# Antibody Fv variants against a Bacillota helix-turn-helix protein

The target was a helix-turn-helix protein from Bacillota, or possibly one domain of it.

Target sequence: MQTEFPERYITLGLKIAYYRKKAGMTQEVLAERIGKSVNFVGQVEGTGTVRGVSLETLFKIAQVLKIPPSKLLEDD

Starting Fv, numbered sequentially along each chain: VH: QVQLQESGPGLVKPSQTLSLTCSFSGFSIGGPVAIVGWIRQPSGKGLEWLAYINFDDKEYYNPSLKSRLTISKDTSKNQVSLKITSVTAADTAVYFCARLLGRFFLYWGQGTLVTVSS VL: DIQMTQSTSSLSASVGDRVTITCRASQRINNKLAWYQQKPGKAVKLLIYYAKILRSGVPSRFSGSGSGTDYTLTISSLQQEDFATYFCQQGYSSSWTFGQGTKLEIK

The predicted pose of the binder on its target:
């Protein structure tokens, strides 16, 4: 994916992985609960690719992980 | 402000183990974006990536040096460490730690010189 | 390993000059390339990543270009503070490698 904001997408993926693991959830379970493939979740969380995430998918991820969406987007 | 600082022995004898520590301020090594790695630079030479450790404790090593490298982290001290075994004069370098952004090195420490000499 | 070659080890220029530094990879690296600035006694700075994306806070006179195996860092109007050594780095393979550096000296 070509983007002006690769740092933001990489950080988003790292946060998704972090909160998913804290919830005790595998990538497979997260993918199932958000209606996406395991490959999609792997690409979003991967530091080797820049994968875009729609707002709808971002909200579903936050809902499944039981965190406010702001936790995924805030600056650290 | 994110800041990293290396600490090392200065001088190490050949065949010994070189131990380095990276200390951080402005972020926690236990946090969601805490990926830290090590790079070295021999005098007048280019940079060589050594290793990094991910937030989930997975370790990644430069394949050419993997047999001699151990990276670890201590979240209670907010530190990352690197050990290099069986050092020779070829390991004389300035050693940097850095926080990664994926595959690139976003914040760097100032570097610490380690000399391997009898 | 993917070898990164900076064909020029040292380059002299004057303030105001347009400066170009090149980096060649031994195989295609799919724009997974970064440029770093190193000054004595200072922390190394990431300038550009993914070949063309300027890091926040880096002056707009810096730009990156290229694709495939051939990549370029450009400083459009050299400033006194730009005297430094510049390194490219590929992040494509499982063994990340750097160019040997190009030292930019101010005339």
């Amino acid at each position: 994916m070509q983007t002006e904001f690769p740092e933001r997408y990489i950080t988003l993926g790292l946060k998704i992985a972090y909160y998913r693991k804290k919830a005790g959830m595998t990538q497979e379970v997260l993918a199932e609960r958000i209606g996406k493939s395991v490959n999609f979740v792997g690409q979003v969380e991967g530091t080797g690719t820049v994968r875009g995430v729609s707002l709808e998918t971002l909200f579903k991820i936050a809902q499944v992980l039981k965190i406010p969406p702001s936790k995924l987007l805030e600056d650290d | 402000q994110v800041q990293l600082q290396e600490s090392g022995p200065g001088l190490v004898k050949p065949s010994q183990t070189l131990s380095l520590t990276c200390s951080f301020s402005g972020f926690s090594i236990g946090g969601p974006v805490a990926i830290v790695g090590w790079i070295r630079q021999p005098s007048g030479k280019g940079l060589e990536w050594l290793a990094y450790i991910n937030f989930d404790d997975k370790e990644y090593y430069n394949p050419s040096l993997k047999s001699r490298l151990t990276i670890s982290k201590d979240t209670s001290k907010n530190q990352v460490s690197l050990k290099i075994t069986s050092v020779t004069a070829a390991d004389t370098a300035v050693y940097f730690c850095a926080r990664l952004l994926g595959r690139f090195f976003l914040y760097w420490g100032q570097g610490t010189l380690v000399t391997v000499s009898s | 390993d993917i070898q990164m070659t900076q064909s020029t080890s040292s380059l002299s220029a004057s303030v105001g000059d347009r400066v170009t530094i090149t980096c060649r990879a031994s195989q295609r690296i799919n724009n997974k390339l970064a440029w770093y600035q190193q000054k004595p006694g200072k922390a190394v700075k990431l300038l550009i990543y993914y070949a063309k994306i300027l890091r926040s806070g880096v002056p707009s006179r810096f730009s990156g270009s290229g694709s495939g195996t051939d990549y370029t860092l450009t400083i459009s109007s050299l400033q006194q503070e730009d005297f430094a050594t510049y390194f490219c780095q590929q992040g494509y393979s499982s063994s990340w490698t750097f160019g040997q550096g190009t030292k930019l000296e101010i005339k």

All structures and binding effects were model predictions, and experiments might show otherwise.

## 1. VL p.Tyr49Arg and VL p.Ile53Glu

The pair VL p.Tyr49Arg and VL p.Ile53Glu was evaluated for its effect on binding, and the prediction was strongly unfavorable. In the starting template, framework residue VL Tyr49 lay against target Pro6 and Glu7, and VL Ile53 of CDR-L2 met the same proline. The mutant could not be placed reliably, so its contacts were unknown. Charged side chains probably suited the nonpolar proline ring poorly, though neither swap was tested alone.

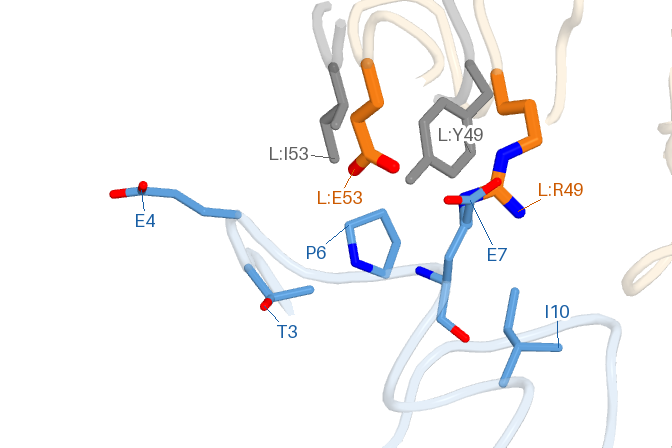
VL p.Tyr49Arg and VL p.Ile53Glu near target Pro6, Glu7 and Ile10, with old side chains gray, new ones orange and target residues blue. Throughout, dashed lines are the polar contacts of just the one model drawn; the description keeps to bonds found in a majority of the models.

## 2. VL p.Arg55Lys

For VL p.Arg55Lys, the predicted outcome was essentially unchanged affinity. The CDR-L2 arginine had no consistent contact with the target, and lysine only grazed target Glu7. Exchanging one flexible, positive side chain for another at the rim apparently mattered little, and the template was kept.

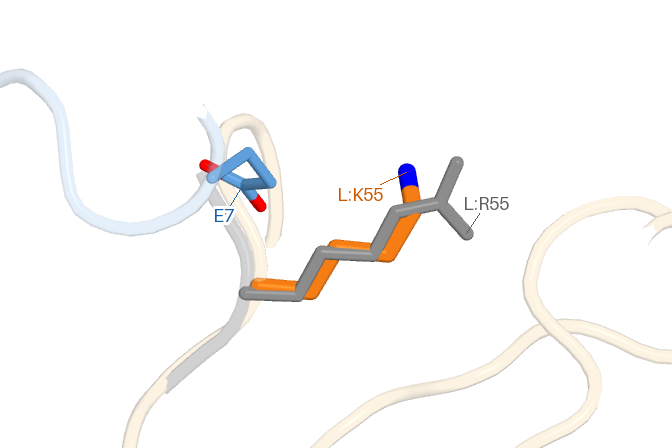
VL p.Arg55Lys beside target Glu7, with the old binder superimposed on the new pose.

## 3. VH p.Arg103His

The VH p.Arg103His mutant was expected to bind about as well as the template. Arginine in CDR-H3 had rested on target Gly48, whereas the shorter histidine only brushed target Thr47 and Gly48. A new hydrogen bond from VL Tyr50 to the backbone of target Thr47 may have offset the lost packing. The swap was not retained.

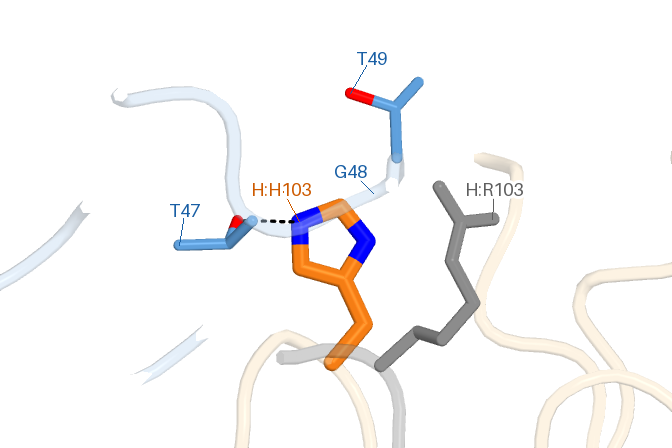
VH p.Arg103His with target Thr47, Gly48 and Thr49.

## 4. VH p.Gly102Val

VH p.Gly102Val read as a large gain in predicted affinity. Glycine at this CDR-H3 position had scarcely reached target Ile10 and Thr47, while valine packed against target Leu14 and Thr47. Its branched, nonpolar side chain probably filled space between the target's helix and loop.

The pose also shifted. VH Phe27 met target Asp76, and VL Tyr50 gained packing and a hydrogen bond with target Thr47. The salt bridge from VH Asp56 to target Lys21 was lost, as were contacts of VH Phe55 with target Ala17 and VH Leu101 with target Glu7. The gains apparently outweighed these losses, and the mutant became the template.

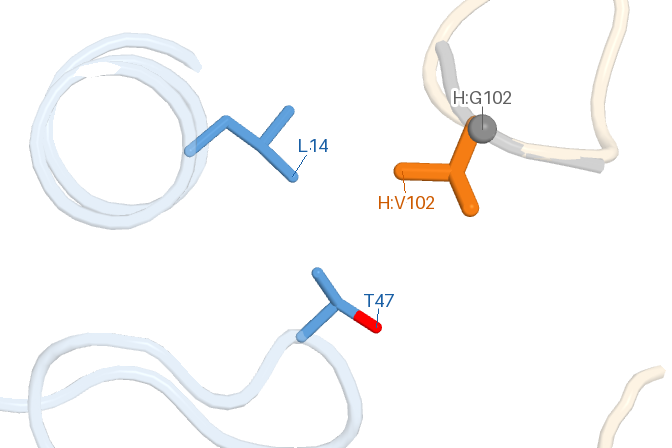
VH p.Gly102Val with target Leu14 and Thr47, the old binder overlaid on the new pose.

## 5. VH p.Phe55Met

When VH p.Phe55Met was assessed for binding, the computed verdict was favorable. Phenylalanine in CDR-H2 had packed against target Tyr18, which methionine touched only lightly. The contacts did not explain the gain, although a flexible side chain may have been easier to accommodate than a rigid ring. The swap was carried forward.

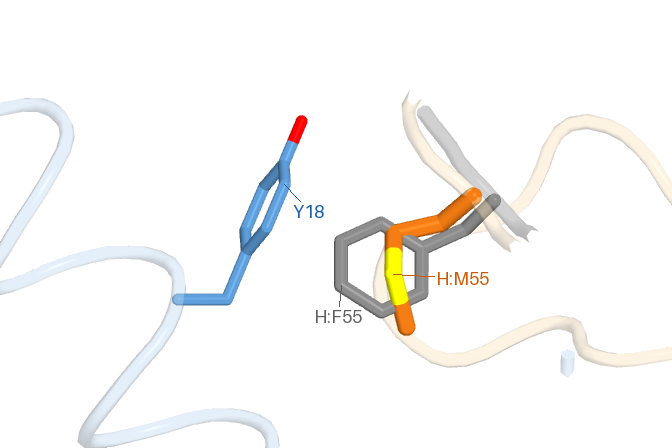
VH p.Phe55Met beside target Tyr18.

## 6. VL p.Leu54Phe

The predicted result of VL p.Leu54Phe was a large loss of affinity. Both residues made only marginal contact with target Pro6 and Glu7, but VL Tyr49 lost its hydrogen bond to the backbone of that glutamate. The bulkier ring may have disturbed CDR-L2 and its neighbors, so the harm was probably indirect. Leucine was kept.

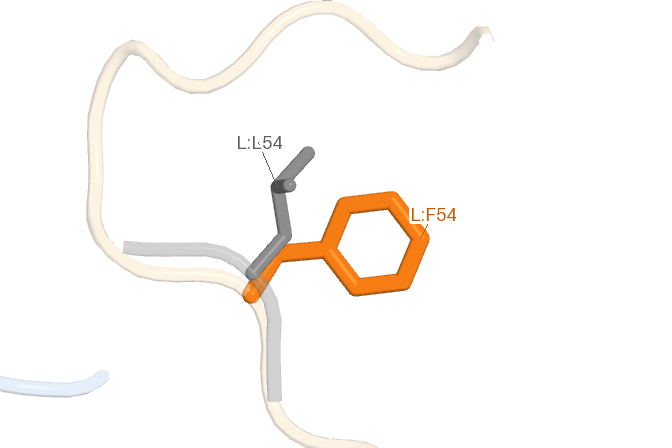
VL p.Leu54Phe, with no target residue near enough to be drawn.

## 7. VL p.Leu54Ile

The VL p.Leu54Ile mutant was predicted to bind much as the template did. Like leucine, isoleucine only skimmed target Pro6 and Glu7. Set beside the phenylalanine result, this suggested that the position tolerated altered branching better than aromatic bulk. The template was unchanged.

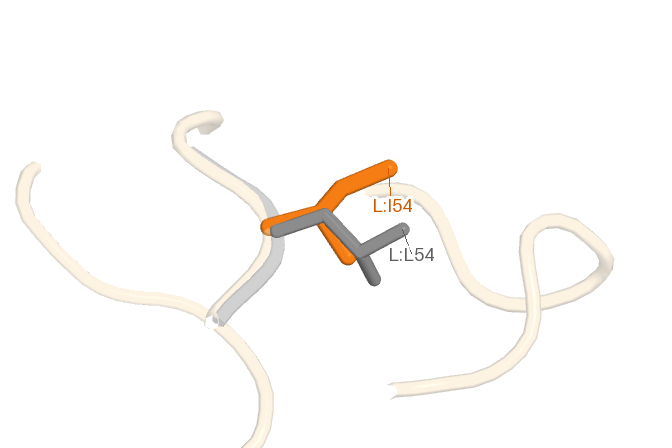
VL p.Leu54Ile, with no target residue within drawing range.

## 8. VL p.Arg55Tyr

For VL p.Arg55Tyr, the modelling pointed to a large loss of affinity. Tyrosine packed against target Glu7, which arginine had only grazed in this template. However, two hydrogen bonds to the target backbone disappeared, from VL Tyr49 to target Glu7 and from VH Ser28 to target Asp76. Unlike the lysine tried earlier, the rigid ring may have nudged the binder out of alignment. The swap was dropped.

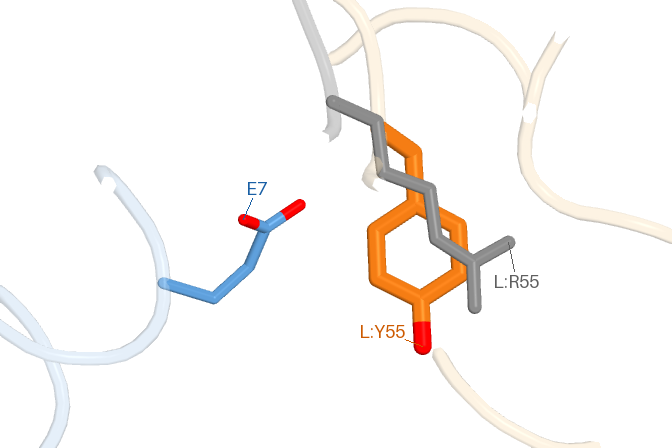
VL p.Arg55Tyr beside target Glu7.

## 9. VH p.Ser28Gly

VH p.Ser28Gly was evaluated, and its predicted effect on binding was unfavorable. The CDR-H1 serine had formed a backbone-to-backbone hydrogen bond with target Asp76, whereas glycine kept only a faint contact. Because that bond did not involve the side chain, glycine probably acted by making the loop more flexible. Serine stayed.

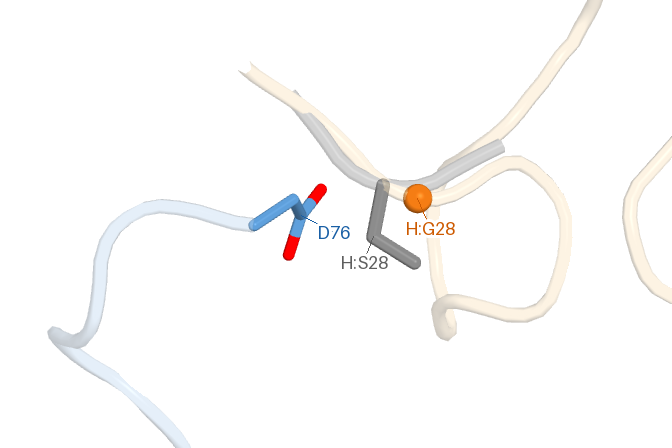
VH p.Ser28Gly beside target Asp76.

## 10. VH p.Ala34Val and VL p.Tyr50Asn

For VH p.Ala34Val with VL p.Tyr50Asn, the predicted outcome was a gain of affinity. In CDR-H1, the larger valine reached target Asp76, where alanine had made no lasting contact. In CDR-L2, tyrosine had hydrogen-bonded to target Thr47 and packed against it and target Gly48; asparagine instead bonded to the threonine's backbone. VH Pro32 lost contact with target Lys15.

Added packing or a compact amide suited to the loop backbone could have helped, but the two effects were not separated. Both swaps entered the template.

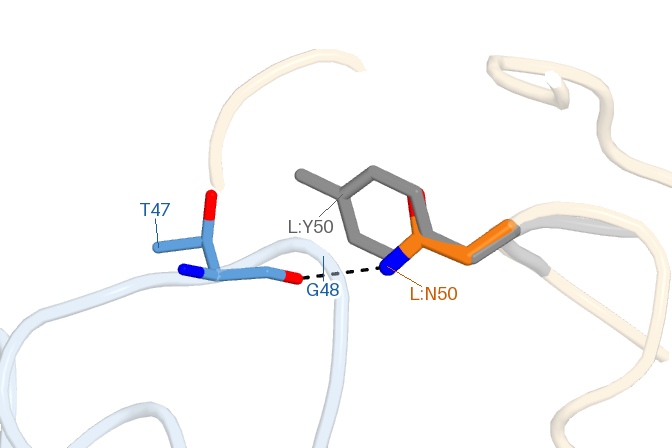
VL p.Tyr50Asn with target Thr47 and Gly48.

## 11. VH p.Ser28Tyr

The VH p.Ser28Tyr mutant was expected to bind about as avidly as the template. Tyrosine preserved the main-chain hydrogen bond with target Asp76. This supported the inference from glycine that backbone conformation mattered more here than side-chain size. The swap was not adopted.

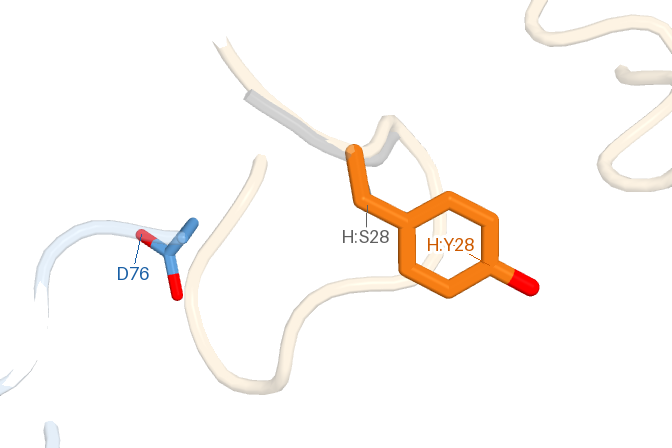
VH p.Ser28Tyr beside target Asp76.

## 12. VL p.Ile53Ala

VL p.Ile53Ala read as a large loss in predicted affinity. Isoleucine had covered target Pro6, while alanine made no stable contact. A new hydrogen bond from VL Ser56 to the backbone of target Glu4 did not compensate. The proline seemed to need a nonpolar partner with enough reach, consistent with the earlier double mutant that placed glutamate here. Isoleucine was retained.

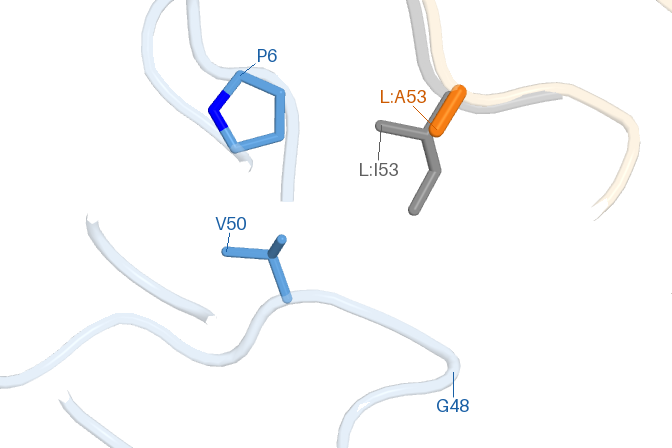
VL p.Ile53Ala with target Pro6, Gly48 and Val50.

## 13. VL p.Ser56Asn

VL p.Ser56Asn was assessed for binding, and the computed call was strongly unfavorable. The CDR-L2 serine had hydrogen-bonded to target Glu7 through both backbone and side chain, whereas asparagine lay against target Glu4. VL Tyr49 also lost a hydrogen bond to target Glu7, although VL Arg55 gained a salt bridge to it. The small hydroxyl probably fitted a bonding network around the carboxylate that the longer amide could not reproduce. The template stood.

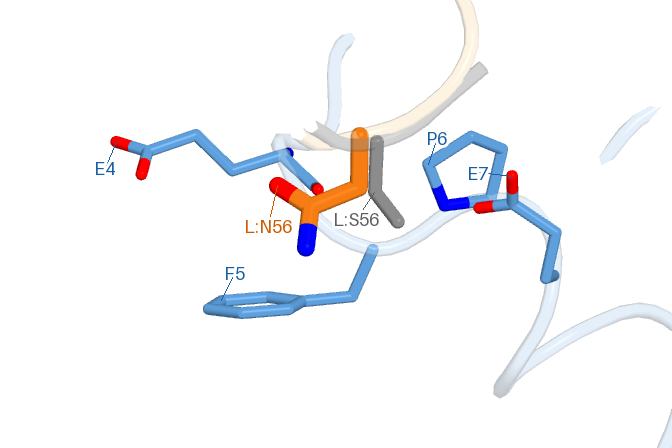
VL p.Ser56Asn with target Glu4, Phe5, Pro6 and Glu7.

## 14. VH p.Val33Ile and VH p.Leu106Phe

Combining VH p.Val33Ile and VH p.Leu106Phe gave a predicted loss of affinity. Isoleucine in CDR-H1 kept valine's contacts with target Leu14 and Lys15 and added target Thr11. Phenylalanine in CDR-H3 pressed against target Glu7, which leucine had hardly reached.

Elsewhere, VH Leu101 met target Leu14 and VL Ser56 bonded to the backbone of target Glu4, but VL Tyr49 lost its hydrogen bond to the backbone of target Glu7. The extra bulk may have cost more in alignment than it added in packing. Neither swap could be blamed individually, and both were dropped.

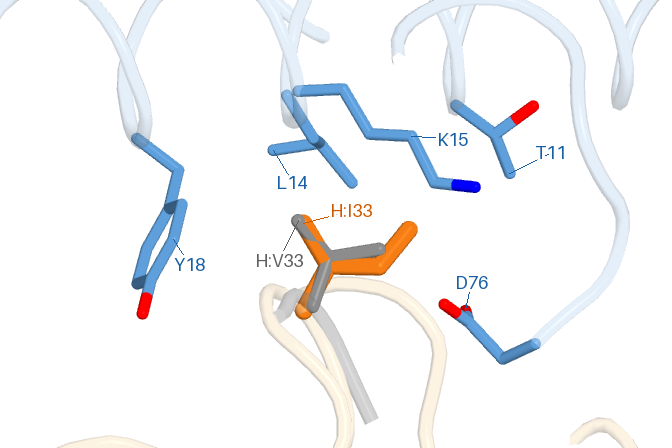
VH p.Val33Ile with target Thr11, Leu14, Lys15, Tyr18 and Asp76.

## 15. VH p.Pro32Val and VH p.Val102Gly

The mutant carrying VH p.Pro32Val and VH p.Val102Gly was expected to bind far less avidly than the template. VH Val32 kept proline's contacts with target Tyr18 and Tyr19, adding packing against target Lys15 and a hydrogen bond from its own backbone to target Asp76. VH Gly102 gave up the contacts with target Leu14 and Thr47, while VH Leu101 gained target Glu7 and Ile10. Given mutant 4, removal of the CDR-H3 valine was the likelier cause, although the other swap was never tested alone. Neither was kept.

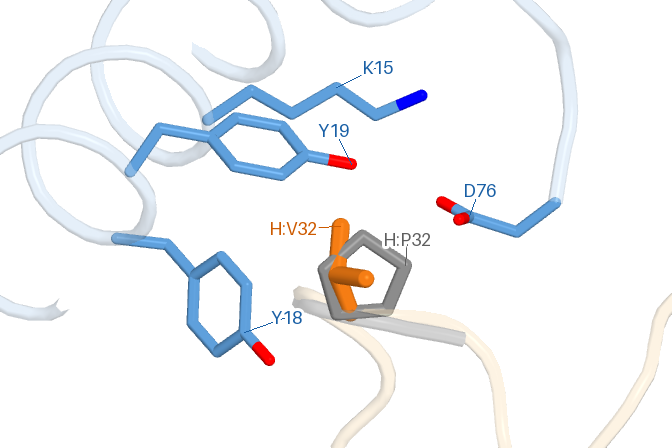
VH p.Pro32Val with target Lys15, Tyr18, Tyr19 and Asp76.

## Final design and target preferences

The best design was mutant 10, which carried VH p.Ala34Val, VH p.Phe55Met, VH p.Gly102Val and VL p.Tyr50Asn. It was predicted to bind far better than the starting Fv, and its interface was modelled with confidence.

Final sequence: VH: QVQLQESGPGLVKPSQTLSLTCSFSGFSIGGPVVIVGWIRQPSGKGLEWLAYINMDDKEYYNPSLKSRLTISKDTSKNQVSLKITSVTAADTAVYFCARLLVRFFLYWGQGTLVTVSS VL: DIQMTQSTSSLSASVGDRVTITCRASQRINNKLAWYQQKPGKAVKLLIYNAKILRSGVPSRFSGSGSGTDYTLTISSLQQEDFATYFCQQGYSSSWTFGQGTKLEIK

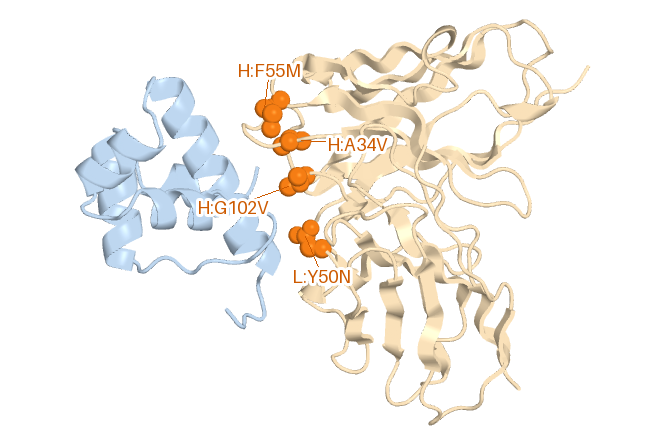
The final complex, with the target pale blue, the binder pale orange and side chains differing from the start as orange spheres.

The predictions favored nonpolar side chains along the target's helical surface, most clearly VH Val102 against target Leu14 and the adjacent loop's Thr47, and VL Ile53 against target Pro6. VH Pro32, Val33 and Met55 together covered target Leu14, Lys15, Tyr18 and Tyr19.

The favored design also engaged two acidic residues. Target Glu7 took hydrogen bonds from the hydroxyl-bearing VL Tyr49 and Ser56. Target Asp76 formed a salt bridge with VH Arg99, packed against VH Phe27 and Val34, and bonded to the backbone at VH position 28, where serine or tyrosine served. VL Asn50, favored jointly with VH Val34, offered an amide to the backbone of target Thr47.

The predictions disfavored glycine at VH positions 28 and 102, alanine at VL position 53, the charged pair at VL positions 49 and 53, aromatic rings at VL positions 54 and 55, and asparagine at VL position 56. Every mutant that lost a hydrogen bond between VL Tyr49 and target Glu7 was predicted to bind worse, even when it gained other contacts.